User: Which surface of the target, a BLUF domain-containing protein from Qipengyuania, does this 63-residue minibinder cover?

Target: MKRIVYRSTIAAGVATAEVFNIIDTSNRRNPARGITGFLLHDGERFLQFLEGPPLEVEGLLAEIERDPRHADLVIVYDEGAQEPWFPDWAMKRLINFTGPPAIDQLREELAGKPDGNLVLGLVEDFLRA

Starting binder: QAEEYLEEVREATRKAYEEFLKLKEEAEKKGLKRRPVLAFFFFPPPEGGEGPFAVFFIILRLQ

Modelled complex:
């Protein structure tokens, strides 16, 4: 297993429809490749957590690095892993929700993982900025 | 089967993204310092190979 967290910004001149396509691709294509994780977006920036088979994760990262819609890409966590943190974390279909339960669940799951506090710090830094 | 699930994920993503854009515009009009954040989670389907991926949407509200 490989686990990556990266940050990036939307490149100048990228339309809203293209931003949706970035998010849509992550939500649809990554699971089909055995990649799980999450993506945060504030309208200008991305933070994405990815874990999965090493070749698939590395291939996806290379695609993102070549994508002209992503700017200022920085890998902030890159580790090998014995097993996924979230193999089936999403135990229910959730369509939409605002509120603390999902973020609190993420905090609990990350707090129980070996490097979970590092990743949680990256998430909290993103949410604070 | 899998195609139907992927279309459900796409539609849910679109609805969440549209709602996020609306909230972001409202926050900008009101001059709020903190902006909403859109979050998606994507995981493999449950054991058995069928059924939807779980997709979570969190929109953090500034107070």
């Amino acid at each position: 297993m490989k686990r990556i967290v990266y940050r990036s910004t939307i490149a100048a001149g990228v339309a809203t429809a293209e931003v949706f396509n970035i998010i849509d691709t992550s939500n649809r294509r990554n699971p089909a490749r055995g990649i799980t994780g999450f993506l945060l977006h504030d309208g200008e920036r991305f933070l994405q957590f990815l874990e999965g088979p090493p070749l698939e994760v590395e291939g996806l990262l290379a695609e993102i690095e070549r994508d002209p819609r992503h700017a200022d890409l920085v890998i902030v966590y890159d580790e090998g892993a014995q097993e996924p943190w979230f193999p089936d974390w999403a135990m229910k279909r959730l369509i939409n929700f605002t509120g603390p339960p999902a973020i609190d669940q993420l905090r609990e799951e990350l707090a129980g993982k070996p490097d979970g506090n590092l990743v949680l710090g990256l998430v909290e830094d993103f949410l604070r900025a | 089967q899998a195609e139907e699930y992927l279309e459900e994920v796409r539609e849910a993503t679109r609805k969440a993204y549209e709602e996020f854009l609306k909230l972001k515009e409202e926050a900008e009009k009101k001059g709020l310092k903190r902006r909403p954040v859109l979050a998606f989670f994507f995981f493999p389907p449950p054991e058995g190979g069928e059924g939807p991926f779980a997709v979570f949407f969190i929109i953090l509200r500034l107070q």

Expert: It covers a helix face and the neighboring strand edge. The binder's first helix lies against target F20, I23, D24, N27 and R28, while its first strand pairs with the backbone of target G37, L39 and H41. All structures and binding outcomes here are computed predictions, not measurements.

User: Call the best design so far the incumbent. Report the expected outcome of the binder substitutions F42W/F56Y relative to the start.

Expert: Binding is likely improved, and this variant becomes the incumbent. W42 keeps the backbone bond to target G37, adds packing on S26 and L39, and hydrogen-bonds to N27, which a phenylalanine ring cannot do. Binder position 56 moves from target W89 to M91 and K92. The larger indole plausibly fills its site better, though either substitution could be responsible.

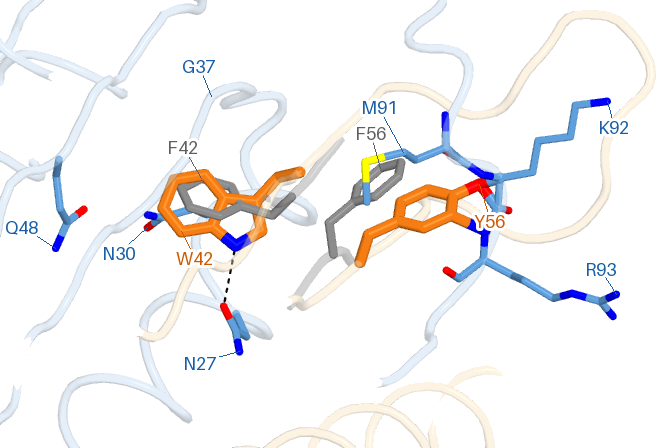
F42W/F56Y near target N27, G37, M91 and K92, with old side chains gray, new ones orange and target residues blue. In every panel, a dashed line is a polar contact in that particular model; the description keeps to bonds found in a majority of the models.

User: Is R10K/Y17H/Y56A expected to keep, gain or lose binding?

Expert: It is likely to lose binding. K10 lacks arginine's salt bridge to target D24, H17 gives up target T16 and I23, and A56 no longer rests on target M91 and K92. Each shorter side chain sacrifices something, so the cause is unresolved.

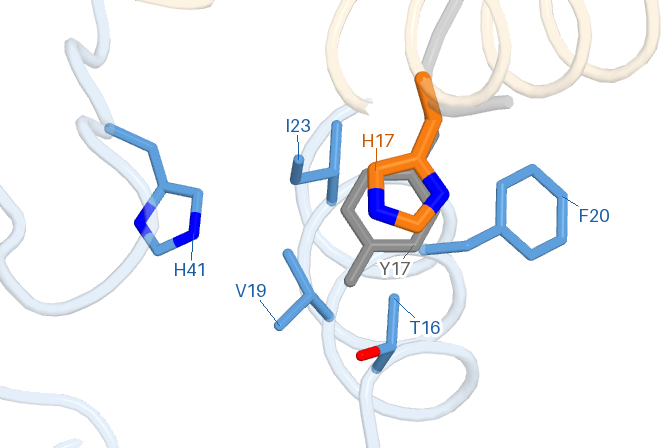
Y17H beside target T16, V19, F20 and I23.

User: Does V9I/Y17F disrupt association with the target?

Expert: Yes, association is predicted to suffer. Lacking the hydroxyl, F17 cannot bond to the backbone of target T16, and it also leaves I23, while I9 loses target R28. The binder shifts and its W42 loses the bond to target N27, so the cost may extend beyond the helix.

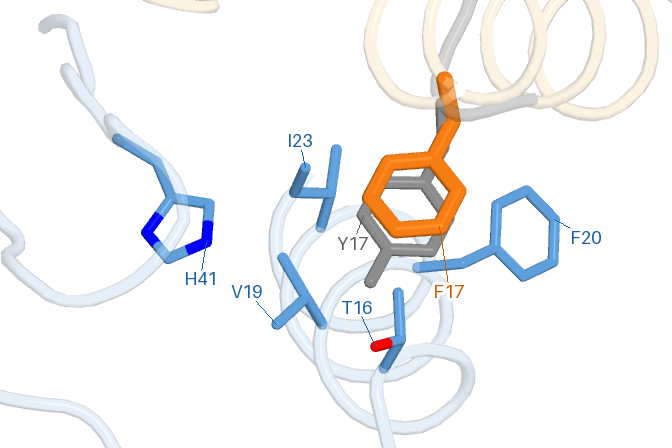
Y17F with target T16, V19, F20 and I23.

User: Say what R10Y/F41T/L60G does to the interaction.

Expert: It loosens the modelled interaction. Y10 still lies against target F20 and D24 but forms no salt bridge, and G60 has no side chain to reach target I103. T41 keeps the same neighbors, target F38 and W89, though with less hydrophobic surface to offer.

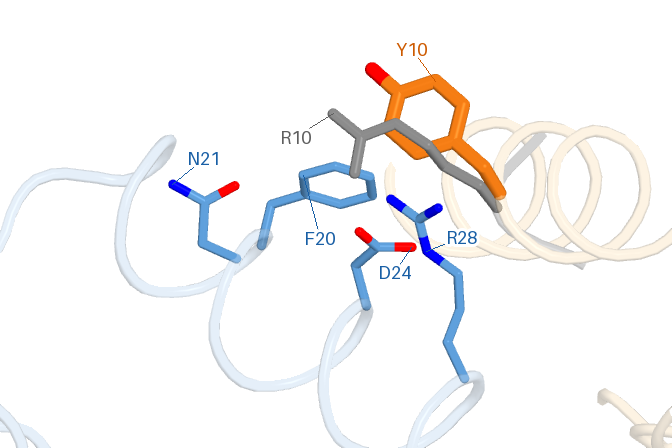
R10Y near target F20, D24 and R28.

User: How is R10N/R14E/P36G expected to compare with the incumbent?

Expert: Binding is likely much impaired. The variant cannot be placed reliably, so there are no new contacts to interpret. Both arginines lie on target F20 in the incumbent, and making this region negative near target D24 may be costly. Glycine could also slacken the binder's loop.

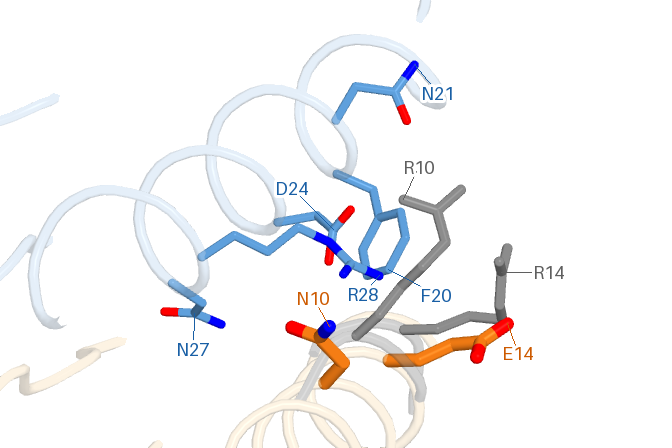
R10N/R14E with target F20, D24, N27 and R28.

User: Should F40T/G49S/L60I keep, gain or lose binding?

Expert: It is likely to gain binding, and becomes the incumbent. T40 gives up target I23 but retains the backbone bond to L39 and contact with N27, whose amide may suit a small polar neighbor. S49 makes no lasting contact, and I60 leaves target I103 to graze L127. The contacts do not clearly explain the gain.

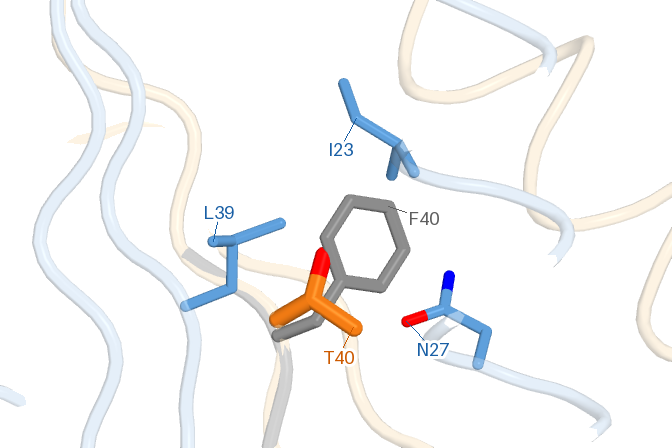
F40T among target I23, N27 and L39.

User: Does V9Q/T13E/P44W disrupt association?

Expert: Yes, disruption is predicted. E13 keeps threonine's hydrogen bond to target N27 but loses I23 and brings a negative charge close to D24, a plausible repulsion. Q9 loses most of valine's packing on target N27 and R28, while W44 trades target T36 and P87 for P31, A32 and G34.

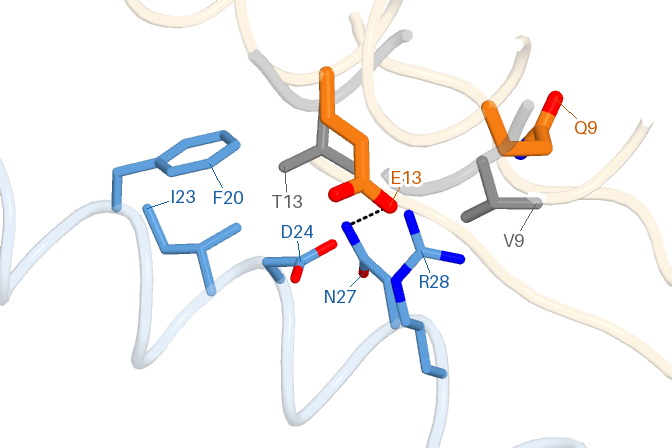
V9Q/T13E facing target I23, D24, N27 and R28.

User: What does R10E/F57L/L62Y do to the interaction?

Expert: Nothing notable; the predicted interaction holds and the incumbent stays. E10 replaces the salt bridge to target D24 with a like-charge pairing, and Y62 only grazes target L127. However, L57 gains packing on target I95 and a backbone bond to N96. Either these changes offset each other or the salt bridge matters little.

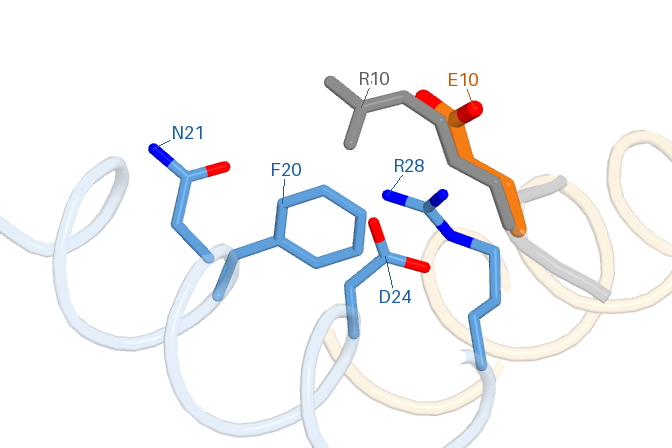
R10E beside target F20, D24 and R28.

User: Report the expected outcome of P36L/F41I/F57Y.

Expert: Binding is likely comparable, so the incumbent remains. I41 stays hydrophobic, keeping target F38 and adding I95, while L36 and Y57 are as peripheral as their predecessors. Binder Y17 loses its bond to target T16 without an evident net cost.

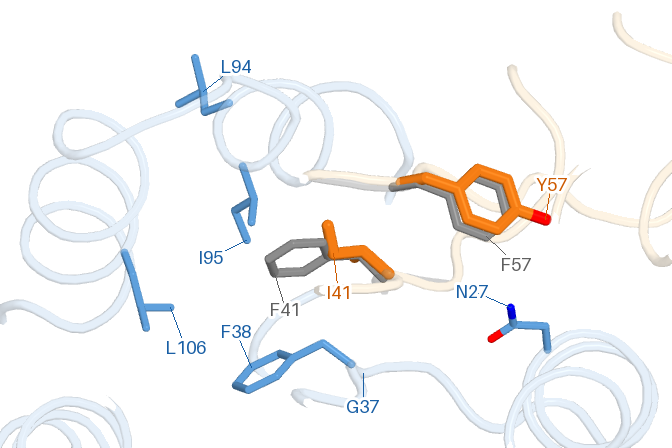
F41I/F57Y near target N27, F38 and I95.

User: Would Y17R/W42F keep, gain or lose binding?

Expert: It would likely lose binding. R17 gains a salt bridge to target D24 but abandons T16, V19 and I23. F42 preserves strand pairing yet loses target S26, N30, P31 and Q48, among others, and the binder shifts. The new charge pair apparently cannot replace the lost aromatic packing.

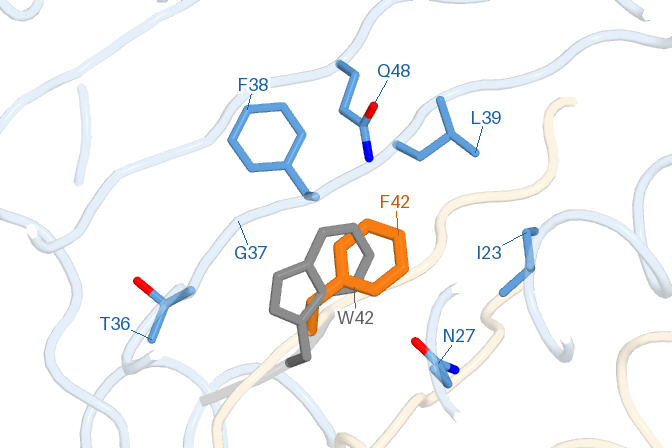
W42F with target N27, G37, F38, L39 and Q48.

User: Does Y17F/F43G/Y56K disrupt association?

Expert: No, predicted association is about the same, and the incumbent stays. F17 loses the hydrogen bond but covers target T16, V19, F20 and I23, suggesting that the ring matters more than the hydroxyl. G43 gives up target W89 and K56 only brushes target I95, with no clear net penalty.

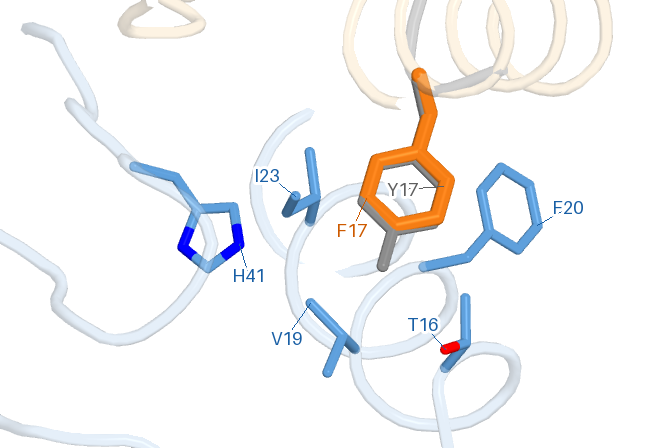
Y17F against target T16, V19, F20 and I23.

User: Say what E47P/A54S/I58K does to the interaction.

Expert: It tightens the modelled interaction, giving a new incumbent. Neither P47 nor S54 steadily contacts the target, and K58 largely withdraws from target F97 and A102. Elsewhere, binder F41, F43 and F53 gain target I95, D88 and A32, respectively. The benefit may therefore be indirect, perhaps through proline restricting the loop.

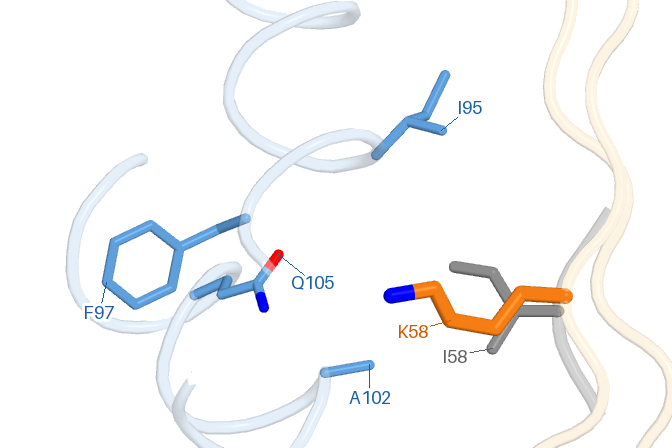
I58K near target I95, F97 and A102.

User: What is the expected outcome of L6N/K58L/L62K against that incumbent?

Expert: Binding is likely greatly impaired. N6 still meets target R28, L58 settles on target F97, and K62 adds a hydrogen bond to the backbone of target L127. These contacts do not explain so large a drop, although binder F41 parting from target L94 and I95 may contribute.

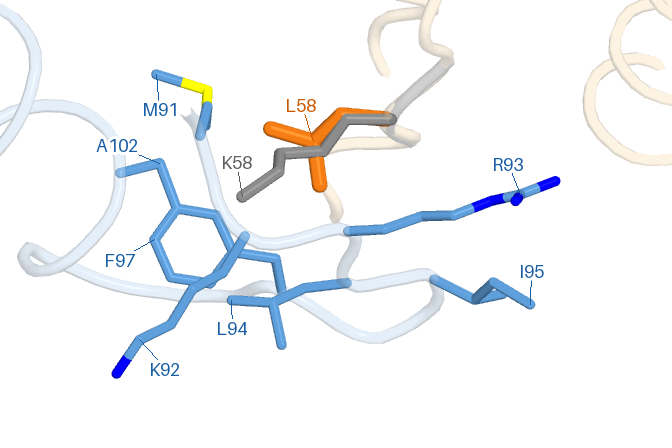
K58L beside target L94, I95, F97 and A102.

User: Is R10K/R14Q likely to keep, gain or lose binding?

Expert: It is likely to lose binding. Both positions still touch target F20, but the salt bridge to D24 disappears and binder position 14 loses its charge. Arginine's flat guanidinium may suit this aromatic and acidic patch, though the tolerated variant containing R10E argues against the bridge being essential.

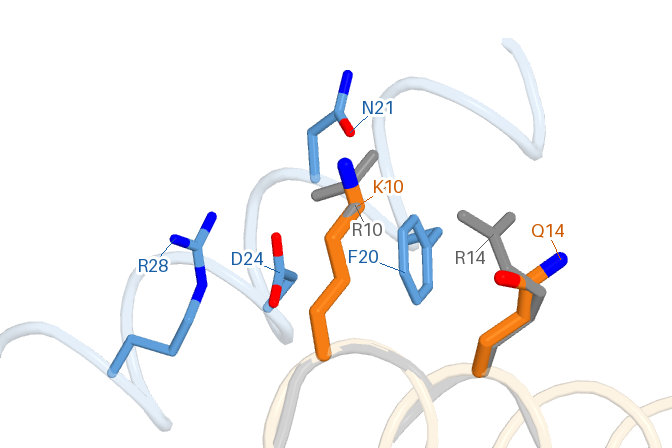
R10K/R14Q with target F20, D24 and R28.

User: Does R35F/F41V/P46N disrupt association?

Expert: Yes, association is expected to weaken. F35 forfeits arginine's salt bridges to target D42 and E44, the smaller V41 loses target F38 and L94, and N46 moves from target D88 to W89. Lost charge pairing and thinner packing are both plausible causes.

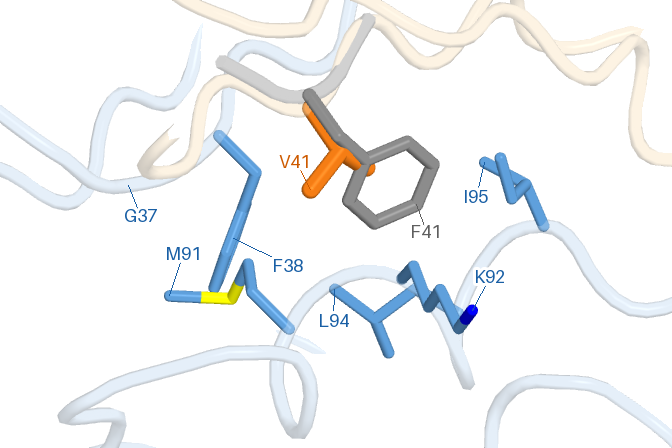
F41V among target F38, M91, L94 and I95.

User: What does R10I/F41D/F43L do to the interaction?

Expert: It sharply loosens the predicted interaction. D41 loses target F38, M91 and L94, and a carboxylate is probably costly in such hydrophobic surroundings. The blame may be shared, since I10 leaves target F20 and D24, and L43 retains only target K92.

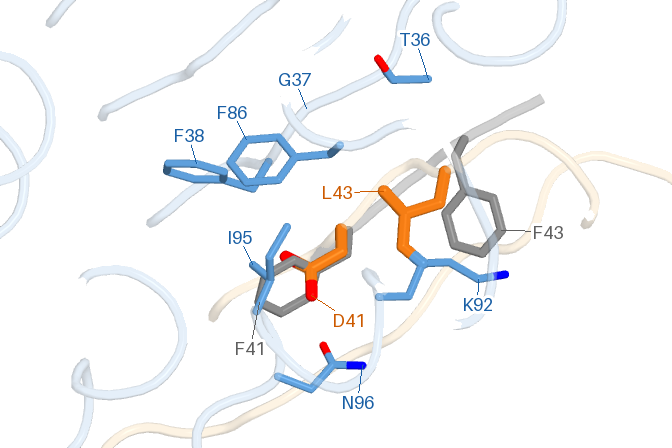
F41D/F43L near target T36, F38, K92 and I95.

User: Report the expected outcome of Y17F/T40I/F43G.

Expert: Binding is likely impaired. F17 keeps tyrosine's packing, but I40 cannot make the hydrogen bond that T40 now forms with target N27, and G43 loses target D88, M91 and K92. The earlier tolerance of Y17F and F43G casts suspicion on T40I, although binder F43 has more to lose in this incumbent.

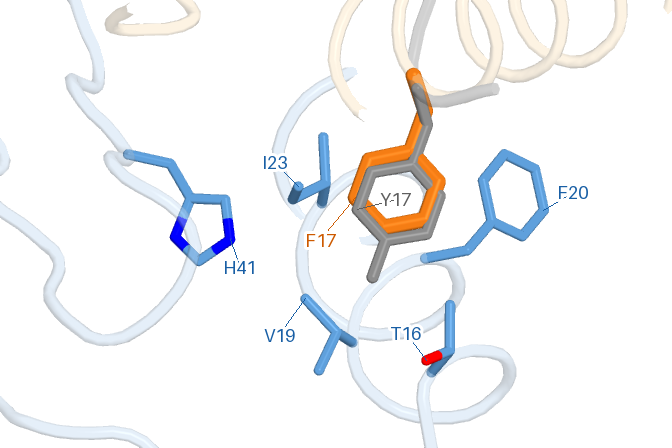
Y17F alongside target T16, V19, F20 and I23.

User: Should V9I/Y17E keep, gain or lose binding?

Expert: It is likely to lose binding heavily. I9 retains target N27 and R28, whereas E17 leaves target T16, V19 and I23 and gains a hydrogen bond to H41. Replacing a ring with a charge on this hydrophobic patch is the likelier cause, though neither substitution is isolated.

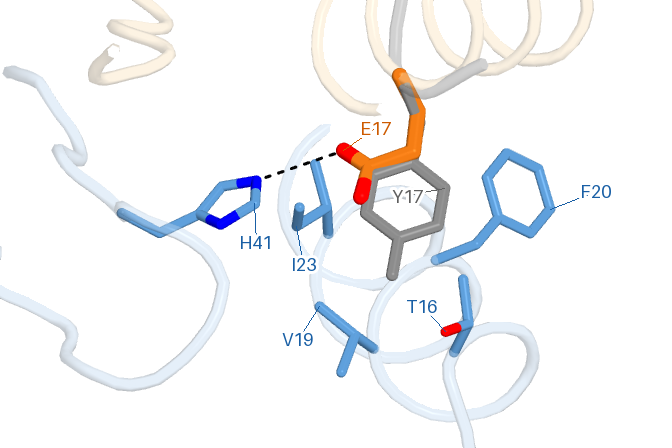
Y17E with target V19, F20, I23 and H41.

User: Which design is best overall?

Expert: The incumbent carrying F40T/F42W/E47P/G49S/A54S/F56Y/I58K/L60I is predicted to bind far better than the start, with a confidently modelled interface.

Final binder: QAEEYLEEVREATRKAYEEFLKLKEEAEKKGLKRRPVLATFWFPPPPGSEGPFSVYFKIIRLQ

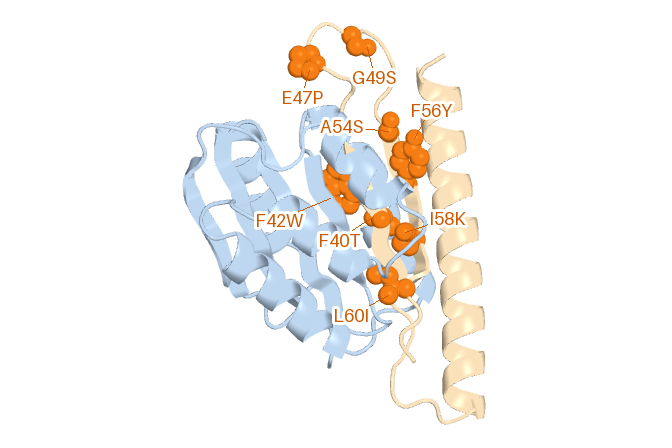
The final complex, with the target pale blue, the binder pale orange and side chains that differ from the start as orange spheres.

User: What does this target want from a binder?

Expert: The predictions favor a strand whose positions 38, 40 and 42 pair with the backbone of target H41, L39 and G37. Along it, they favor a small polar threonine at 40 beside target N27, a substantial hydrophobe such as phenylalanine or isoleucine at 41 against target F38, and tryptophan at 42 between the target's helix and sheet.

On the binder's helix, they favor tyrosine at 17 over target V19, F20 and I23, with phenylalanine sometimes tolerated. The best design also keeps T13 bonded to target N27, arginines at 10 and 14 on target F20, and loop residue R35 paired with target D42 and E44.

They disfavor charges at binder position 17, acids at 13 and 14, and small or acidic side chains at 41. Replacing binder R10 usually accompanies a loss. Because every variant combines substitutions, these preferences remain inferences.